# Editing a nanobody against ferrous iron transport protein A

The target is ferrous iron transport protein A from Gemmataceae: MVLPLDMLQAGEWGEVAEIAGQSPLLQRLAEMGLRTGCRIRMVQPGTPCLLDLGGCKLCLRADDCSHIYVRVVSPCNR

The starting binder is a 126-residue nanobody (VHH): QVQLVESGGGLVQAGGSLRLSCAVSGRLSSKYFLGWFRQAPGKEREFVATIFWAIDSTLYADSVKGRFTISRDTAKNMVFLQMNSLKIEDTALYYCAVIKASSYRGLTDSRSVAYWGQGTQVTVSS

Backbone model:
Amino acid sequence: MVLPLDMLQAGEWGEVAEIAGQSPLLQRLAEMGLRTGCRIRMVQPGTPCLLDLGGCKLCLRADDCSHIYVRVVSPCNR
Amino acid sequence: QVQLVESGGGLVQAGGSLRLSCAVSGRLSSKYFLGWFRQAPGKEREFVATIFWAIDSTLYADSVKGRFTISRDTAKNMVFLQMNSLKIEDTALYYCAVIKASSYRGLTDSRSVAYWGQGTQVTVSS
Repeated sequence: MVLPLDMLQAGEWGEVAEIAGQSPLLQRLAEMGLRTGCRIRMVQPGTPCLLDLGGCKLCLRADDCSHIYVRVVSPCNR
Repeated sequence: QVQLVESGGGLVQAGGSLRLSCAVSGRLSSKYFLGWFRQAPGKEREFVATIFWAIDSTLYADSVKGRFTISRDTAKNMVFLQMNSLKIEDTALYYCAVIKASSYRGLTDSRSVAYWGQGTQVTVSS
């Protein structure tokens, strides 16, 4: 199922399926390697949310997280 | 406010098919999920299927996966449930629902439902 990134709970992984924004957030995430098919982990949901992208922790506002659509990845299926 | 009107229920033989419709009136947020729950006599309401209103993203209960298909028509403001290979245990009152969940896990919880329809009866006979 594909859903907004901010709907992940702590410890859950998502595979990026679609990015619906054209913001400075998108530019910084692209520099960090964010693209379709990459994996991202929700560290702490909230406003703001804390994410892990390739070992780097990122702190994003909920509005920015909601423009990133992910497929929830099973914890047993990495 | 949002109103939900289900239709398409009825009596059908086991192995048969039925299509439920849900007409939605009112304003829907792009953050809402639309879905179906069902309640058999003497049981709690249980999750059946949901679709993310903004994109064509779906989730099914294990008991209906592969047999039921949820779809939406955003132009007509409608949600559908195609039910194939019906079994006697699918007999229930089926509710259309608007789901306002803050997490993936909340999507299957009836307590996350903001608006319920009146329900449409599906009866499967052998």

The site centres on the target's N-terminus: Met1, a strand from Val2 to Pro4, helical Asp6 and Met7, and a loop carrying Leu8 and Gln9. Around it lie strand residues Glu12, Tyr69 and Val72, with Pro45 in a loop and Ser66 in a helix.

Structures and outcomes alike are computed, not measured, with each effect coming from a comparison of predicted interfaces. Every edit is to the nanobody, numbered sequentially rather than by an antibody scheme. The starting design has no dependable docked position.

## The three CDR loops

Trial 1 changes phenylalanine 33 to leucine in CDR1 and serine 57 to aspartate in CDR2, which is predicted to produce looser binding than the start. One edit removes a ring and the other adds a charge, but neither design docks convincingly, so contacts cannot explain the drop.

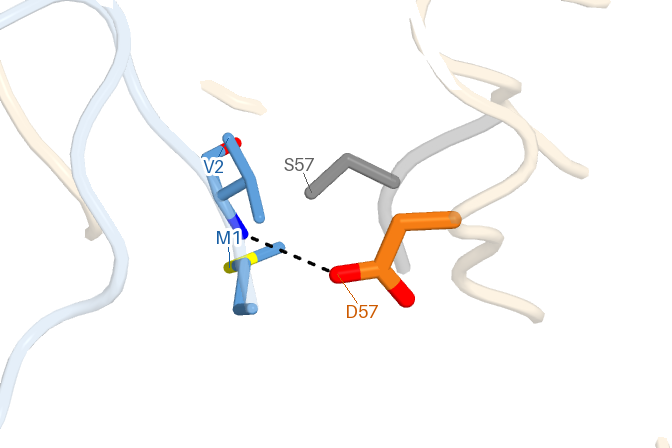
Serine 57 to aspartate near target Met1 and Val2, with the old side chain gray, the new one orange and target residues blue. The close-ups each come from a single predicted structure, whose polar contacts are dashed; the description keeps to bonds found in a majority of the models.

With isoleucine 55 to valine (CDR2) and leucine 107 to methionine (CDR3) in place, trial 2 is expected to engage the target worse than the start. Both edits stay hydrophobic, and again there is no reliable complex to interpret. The starting sequence stays.

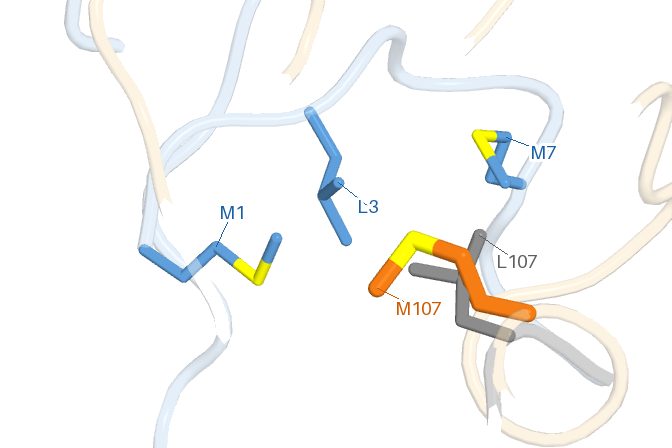
Leucine 107 to methionine, with target Met1, Leu3 and Met7.

Trial 3's variant, serine 103 to tryptophan in CDR3, should bind more tightly than the start. A defined complex now appears, with Trp103 lying against target Gln9 and hydrogen bonding to target Glu12. The indole offers a broad face and an NH donor, which plausibly anchor the loop where serine could not. This becomes the best design so far.

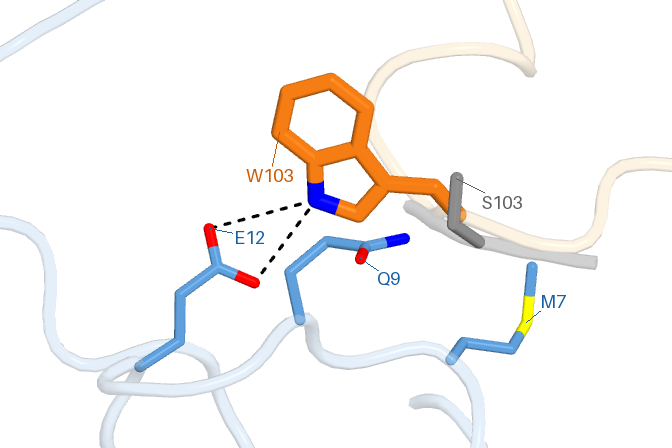
Serine 103 to tryptophan, with target Met7, Gln9 and Glu12.

For this binder, trial 4's threonine 50 to valine and phenylalanine 52 to leucine (CDR2), plus alanine 101 to threonine (CDR3), are predicted to be binding-neutral. Positions 50 and 101 only graze target Met1 and Met7, respectively, before and after. Leu52 loses the ring's contact with target Pro4 but still reaches target Tyr69, which may be enough here. None of these edits is kept.

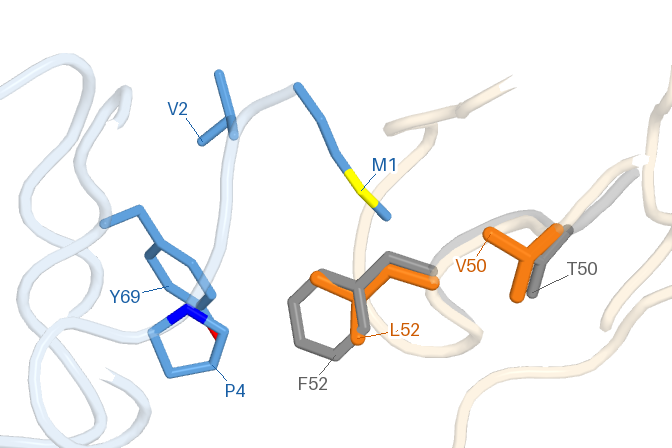
Phenylalanine 52 to leucine and threonine 50 to valine, with target Met1, Val2, Pro4 and Tyr69.

## CDR3 and the target's Asp6 to Glu12 stretch

Carrying serine 102 to threonine and tryptophan 103 to serine, the trial 5 binder forms a weaker predicted interaction than the best design so far. The docking becomes uncertain again. Ser102 only brushed target Asp6 and Met7, so losing the indole is the likelier cause, although the edits come together.

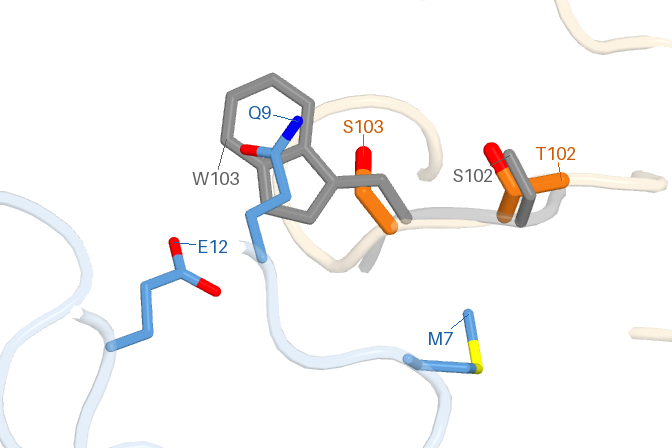
Tryptophan 103 to serine and serine 102 to threonine, with target Met7, Gln9 and Glu12.

In trial 6, serine 102 to lysine produces predicted binding equivalent to that of the best design so far. Like serine, lysine hardly reaches target Asp6 and Met7. Elsewhere, binder Trp103 gains packing against target Met7, Leu8 and Pro45. However, binder Lys31 loses its salt bridge to target Asp6, and binder Trp103 and Tyr104 lose their hydrogen bonds to target Glu12. The gains and losses may cancel, and Ser102 stays.

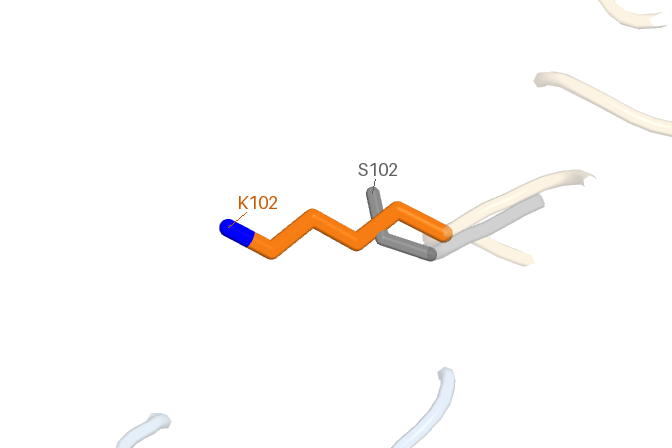
Serine 102 to lysine, with no target residue near enough to draw.

With phenylalanine 33 to isoleucine and tryptophan 103 to aspartate, trial 7 is modelled to engage the target worse than the best design so far. Phe33 had rested on target Met1 and Met7, and Trp103 on target Gln9, but the variant has no settled binding position. Two rings disappear and a negative charge replaces a partner of target Glu12, so either edit could be responsible.

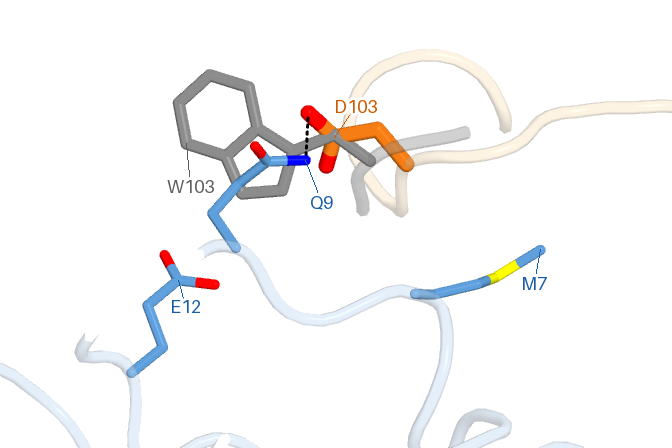
Tryptophan 103 to aspartate, with target Met7, Gln9 and Glu12.

The trial 8 variant, isoleucine 55 to leucine with tyrosine 104 to tryptophan, should bind more tightly than the best design so far. Trp104 keeps tyrosine's packing against target Leu3, Glu12 and Val72, its hydrogen bond to Glu12 and its backbone pairing with Met7, but loses Leu8. Leu55 keeps target Tyr69 and lets go of Val2, while binder Trp103 gains packing on target Glu12. The larger ring may fill this mostly hydrophobic patch better, though the contacts show no clear reason and neither edit is tested alone. Both are carried forward.

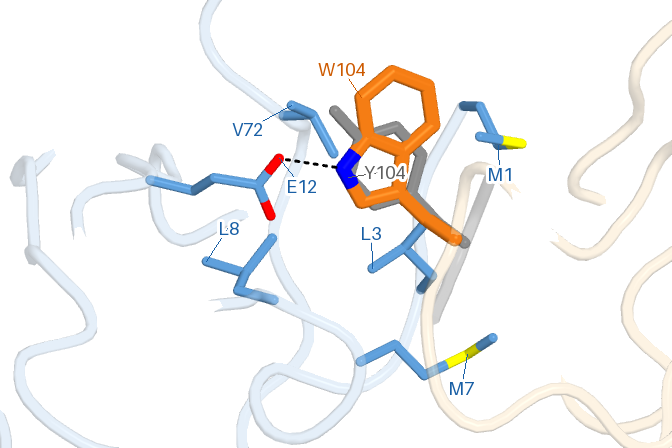
Tyrosine 104 to tryptophan, with target Met1, Leu3, Met7, Leu8, Glu12 and Val72.

For this binder, trial 9's serine 102 to arginine and tryptophan 103 to lysine are predicted to hinder binding. Position 102 remains marginal. Lys103 still touches target Gln9 and hydrogen bonds to the target's Leu8 backbone, but gives up tryptophan's contacts with Glu12. Binder Arg105 forms a salt bridge with that glutamate, apparently without making up the difference.

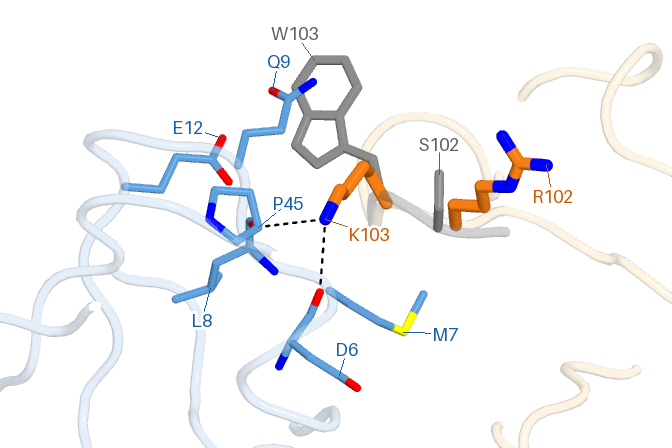
Tryptophan 103 to lysine and serine 102 to arginine, with target Asp6, Met7, Leu8, Gln9, Glu12 and Pro45.

## CDR2 and CDR3 along the target's N-terminus

Carrying serine 57 to tryptophan, alanine 101 to methionine and serine 102 to leucine, the trial 10 binder forms a much weaker predicted interaction than the best design so far. No trustworthy docking survives. Ser57 had nestled against target Val2 and hydrogen bonded to its backbone, a close fit that tryptophan probably cannot copy. All three edits add bulk, though, so the blame cannot be assigned.

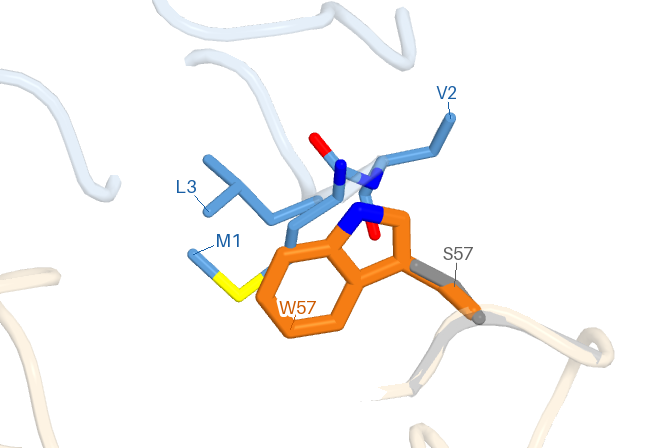
Serine 57 to tryptophan, overlaid on the earlier design's pose, with target Met1, Val2 and Leu3.

Trial 11 makes serine 102 to arginine alone, producing about the same predicted binding as the best design so far. Arginine only skims target Asp6 and Met7, as serine does, and is not kept. This points to Lys103 as the cause of the loss in trial 9.

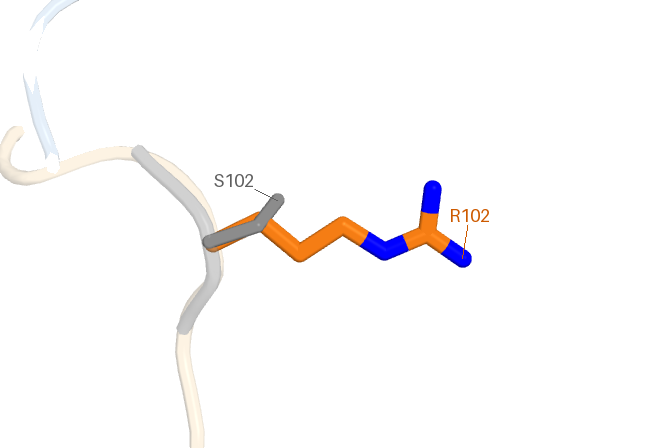
Serine 102 to arginine, with no target residue within drawing range.

## The loops around target Asp6 and Met7

With lysine 31 to arginine and tyrosine 32 to aspartate in CDR1, plus serine 102 to arginine, trial 12 is predicted to engage the target better than the best design so far. Arg31 keeps the salt bridge to target Asp6 and adds packing on Pro4, while Arg102 now hydrogen bonds to the target's Asp6 backbone. Position 32 has no lasting contact either way.

Binder Phe52 also gains target Leu3, and binder Trp103 trades target Glu12 for Met7 and Leu8. Since Arg102 alone was neutral, the gain seems to need at least one CDR1 edit. All three are kept.

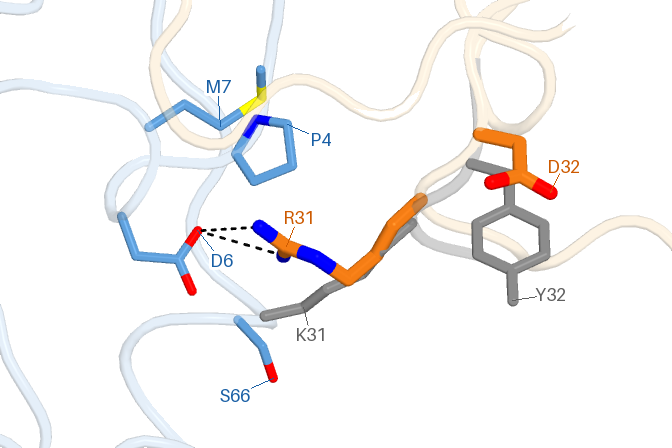
Lysine 31 to arginine and tyrosine 32 to aspartate, with target Pro4, Asp6, Met7 and Ser66.

Trial 13's variant, aspartate 56 to glycine in CDR2 with glycine 106 to leucine in CDR3, should bind more tightly than the best design so far. Neither position holds a steady target contact before or after, although binder Ser57 gains packing on target Met1. The effect may be indirect, since adding or removing glycine changes the shapes a loop can adopt. Both edits are carried forward.

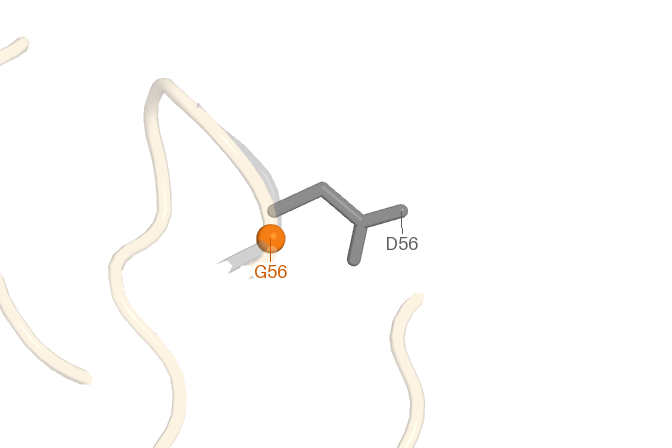
Aspartate 56 to glycine, with no target residue close enough to show.

For this binder, tryptophan 103 to asparagine in trial 14 is predicted to hinder binding severely. Tryptophan spans target Met7, Leu8, Gln9 and Pro45, whereas asparagine reaches only Gln9. The binder's Arg31, Arg102 and Trp104 also lose contacts with the target's Pro4, Asp6 and Met7, respectively. The large ring appears to help seat its neighbours too.

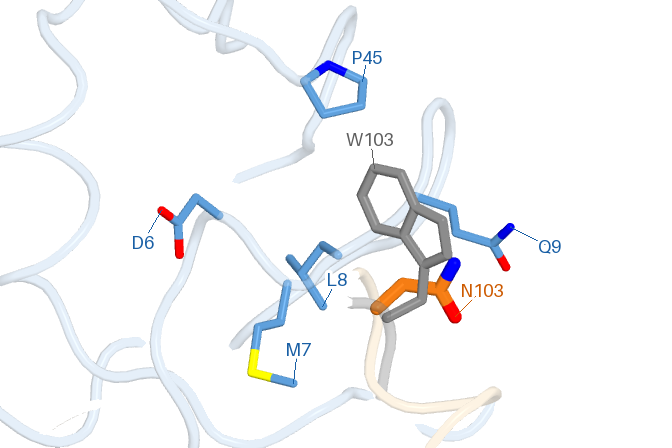
Tryptophan 103 to asparagine, with target Asp6, Met7, Leu8, Gln9 and Pro45.

## CDR1 and CDR2 from target Met1 to Tyr69

Carrying arginine 31 to methionine and threonine 50 to alanine, the trial 15 binder forms a far weaker predicted interaction than the best design so far. Met31 lies against target Pro4 and Asp6 but cannot form a salt bridge, and Ala50 loses a faint touch on target Met1. Binder Arg102 loses its hydrogen bond, and binder Trp103 shifts from target Met7 and Leu8 back to Glu12. Losing arginine is the likelier cause, though it is not isolated.

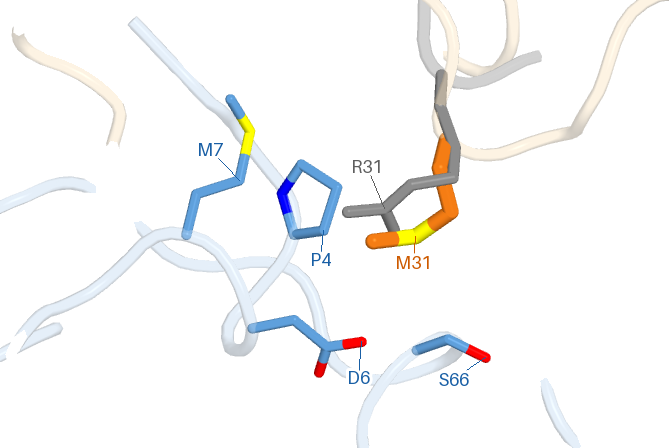
Arginine 31 to methionine, with target Pro4, Asp6, Met7 and Ser66.

In trial 16, phenylalanine 52 to isoleucine produces much looser predicted binding than the best design so far. The ring bridges target Leu3, Pro4 and Tyr69, while isoleucine keeps only Pro4, and binder Arg102 again loses its hydrogen bond. Leucine, tolerated in trial 4's different background, still reached Tyr69, so reach and shape may matter more than aromaticity itself.

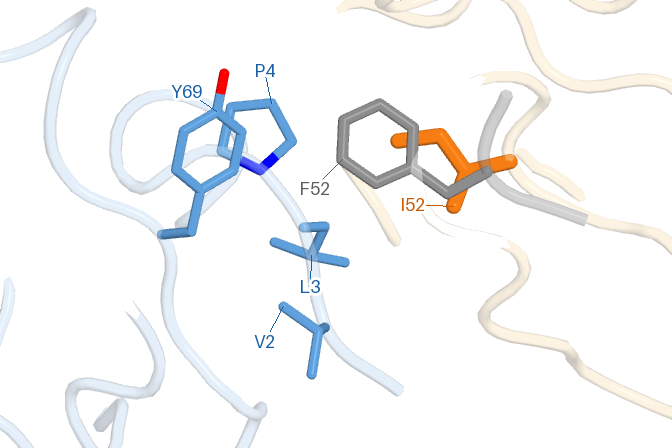
Phenylalanine 52 to isoleucine, with target Val2, Leu3, Pro4 and Tyr69.

With arginine 31 to tyrosine and leucine 59 to isoleucine (CDR2), trial 17 is expected to engage the target far worse than the best design so far. Tyr31 leaves target Pro4 and Asp6 to pack and hydrogen bond with Ser66. Ile59 keeps leucine's contact with target Met1, but binder Ser57 loses its own. Binder Arg102's hydrogen bond goes, and binder Trp103 swaps target Met7 for Glu12. The echo of trial 15 suggests that Arg31 helps position the whole interface.

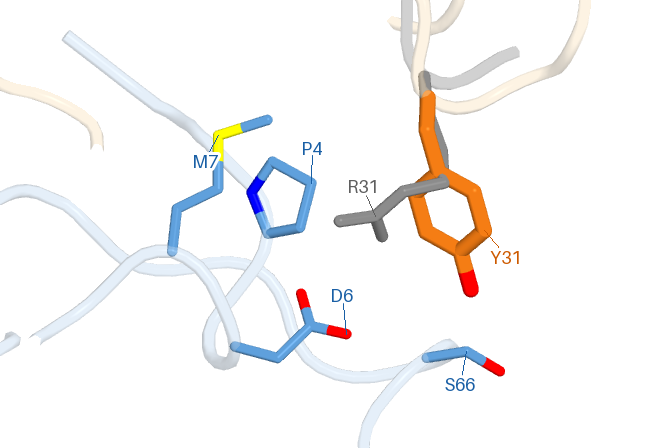
Arginine 31 to tyrosine, with target Pro4, Asp6, Met7 and Ser66.

The trial 18 variant, phenylalanine 33 to methionine, should bind much less tightly than the best design so far. Phenylalanine covers target Met1 and Met7, but methionine holds only Met1. Binder Phe52 picks up both target methionines and leaves Tyr69, and binder Ser57 loses target Met1. A rigid ring seems to fill this space in a way that a flexible chain cannot.

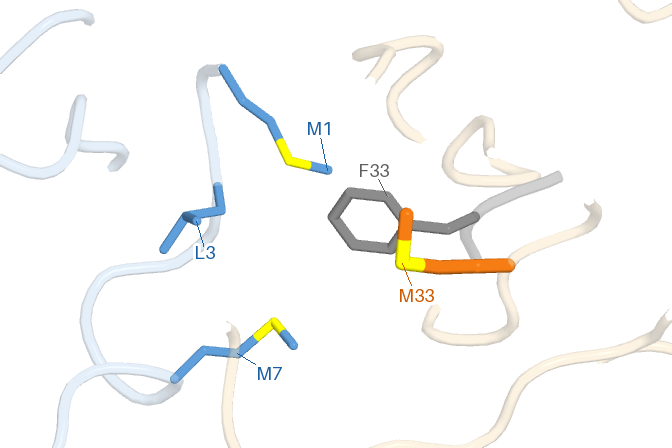
Phenylalanine 33 to methionine, with target Met1, Leu3 and Met7.

## What this target wants from a binder

The overall best is the trial 13 design, which docks confidently and is predicted to bind far better than the start: QVQLVESGGGLVQAGGSLRLSCAVSGRLSSRDFLGWFRQAPGKEREFVATIFWALGSTLYADSVKGRFTISRDTAKNMVFLQMNSLKIEDTALYYCAVIKARWWRLLTDSRSVAYWGQGTQVTVSS

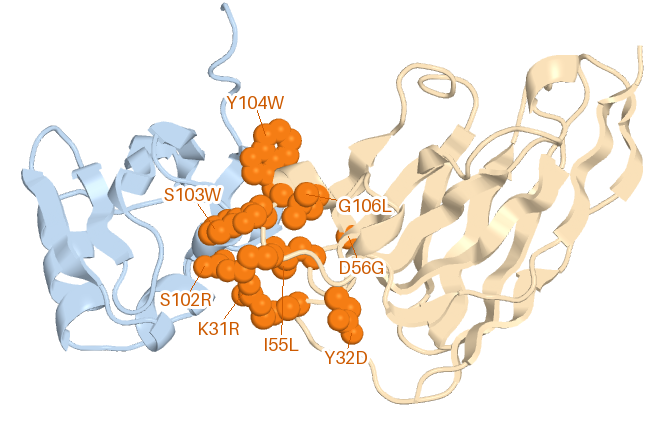
The whole final complex, with the target pale blue, the binder pale orange and side chains that differ from the start as orange spheres.

The predictions favor broad rings over the target's N-terminal segment. Binder Phe33 covers target Met1 and Met7, Phe52 spans target Leu3, Pro4 and Tyr69, and Trp103 stretches across target Met7 to Gln9 and Pro45. Binder Trp104 packs against target Leu3, Met7, Leu8 and Val72 and hydrogen bonds to Glu12 and the Met7 backbone. The binder's leucines 55, 59 and 107 add packing on target Tyr69, Met1 and Met7, respectively.

For polar contacts, the models favor binder Arg31 paired with target Asp6 and binder Arg105 with target Glu12. Binder Arg102 and the compact Ser57 hydrogen bond to the target backbone at Asp6 and Val2. Gly56 and Leu106 are favored as a pair despite lacking steady contacts.

The predictions argue against smaller polar or charged residues at binder position 103, methionine at 33 and isoleucine at 52. With less certainty, because those edits came with others, they also discourage a neutral residue at 31 and bulk at 57.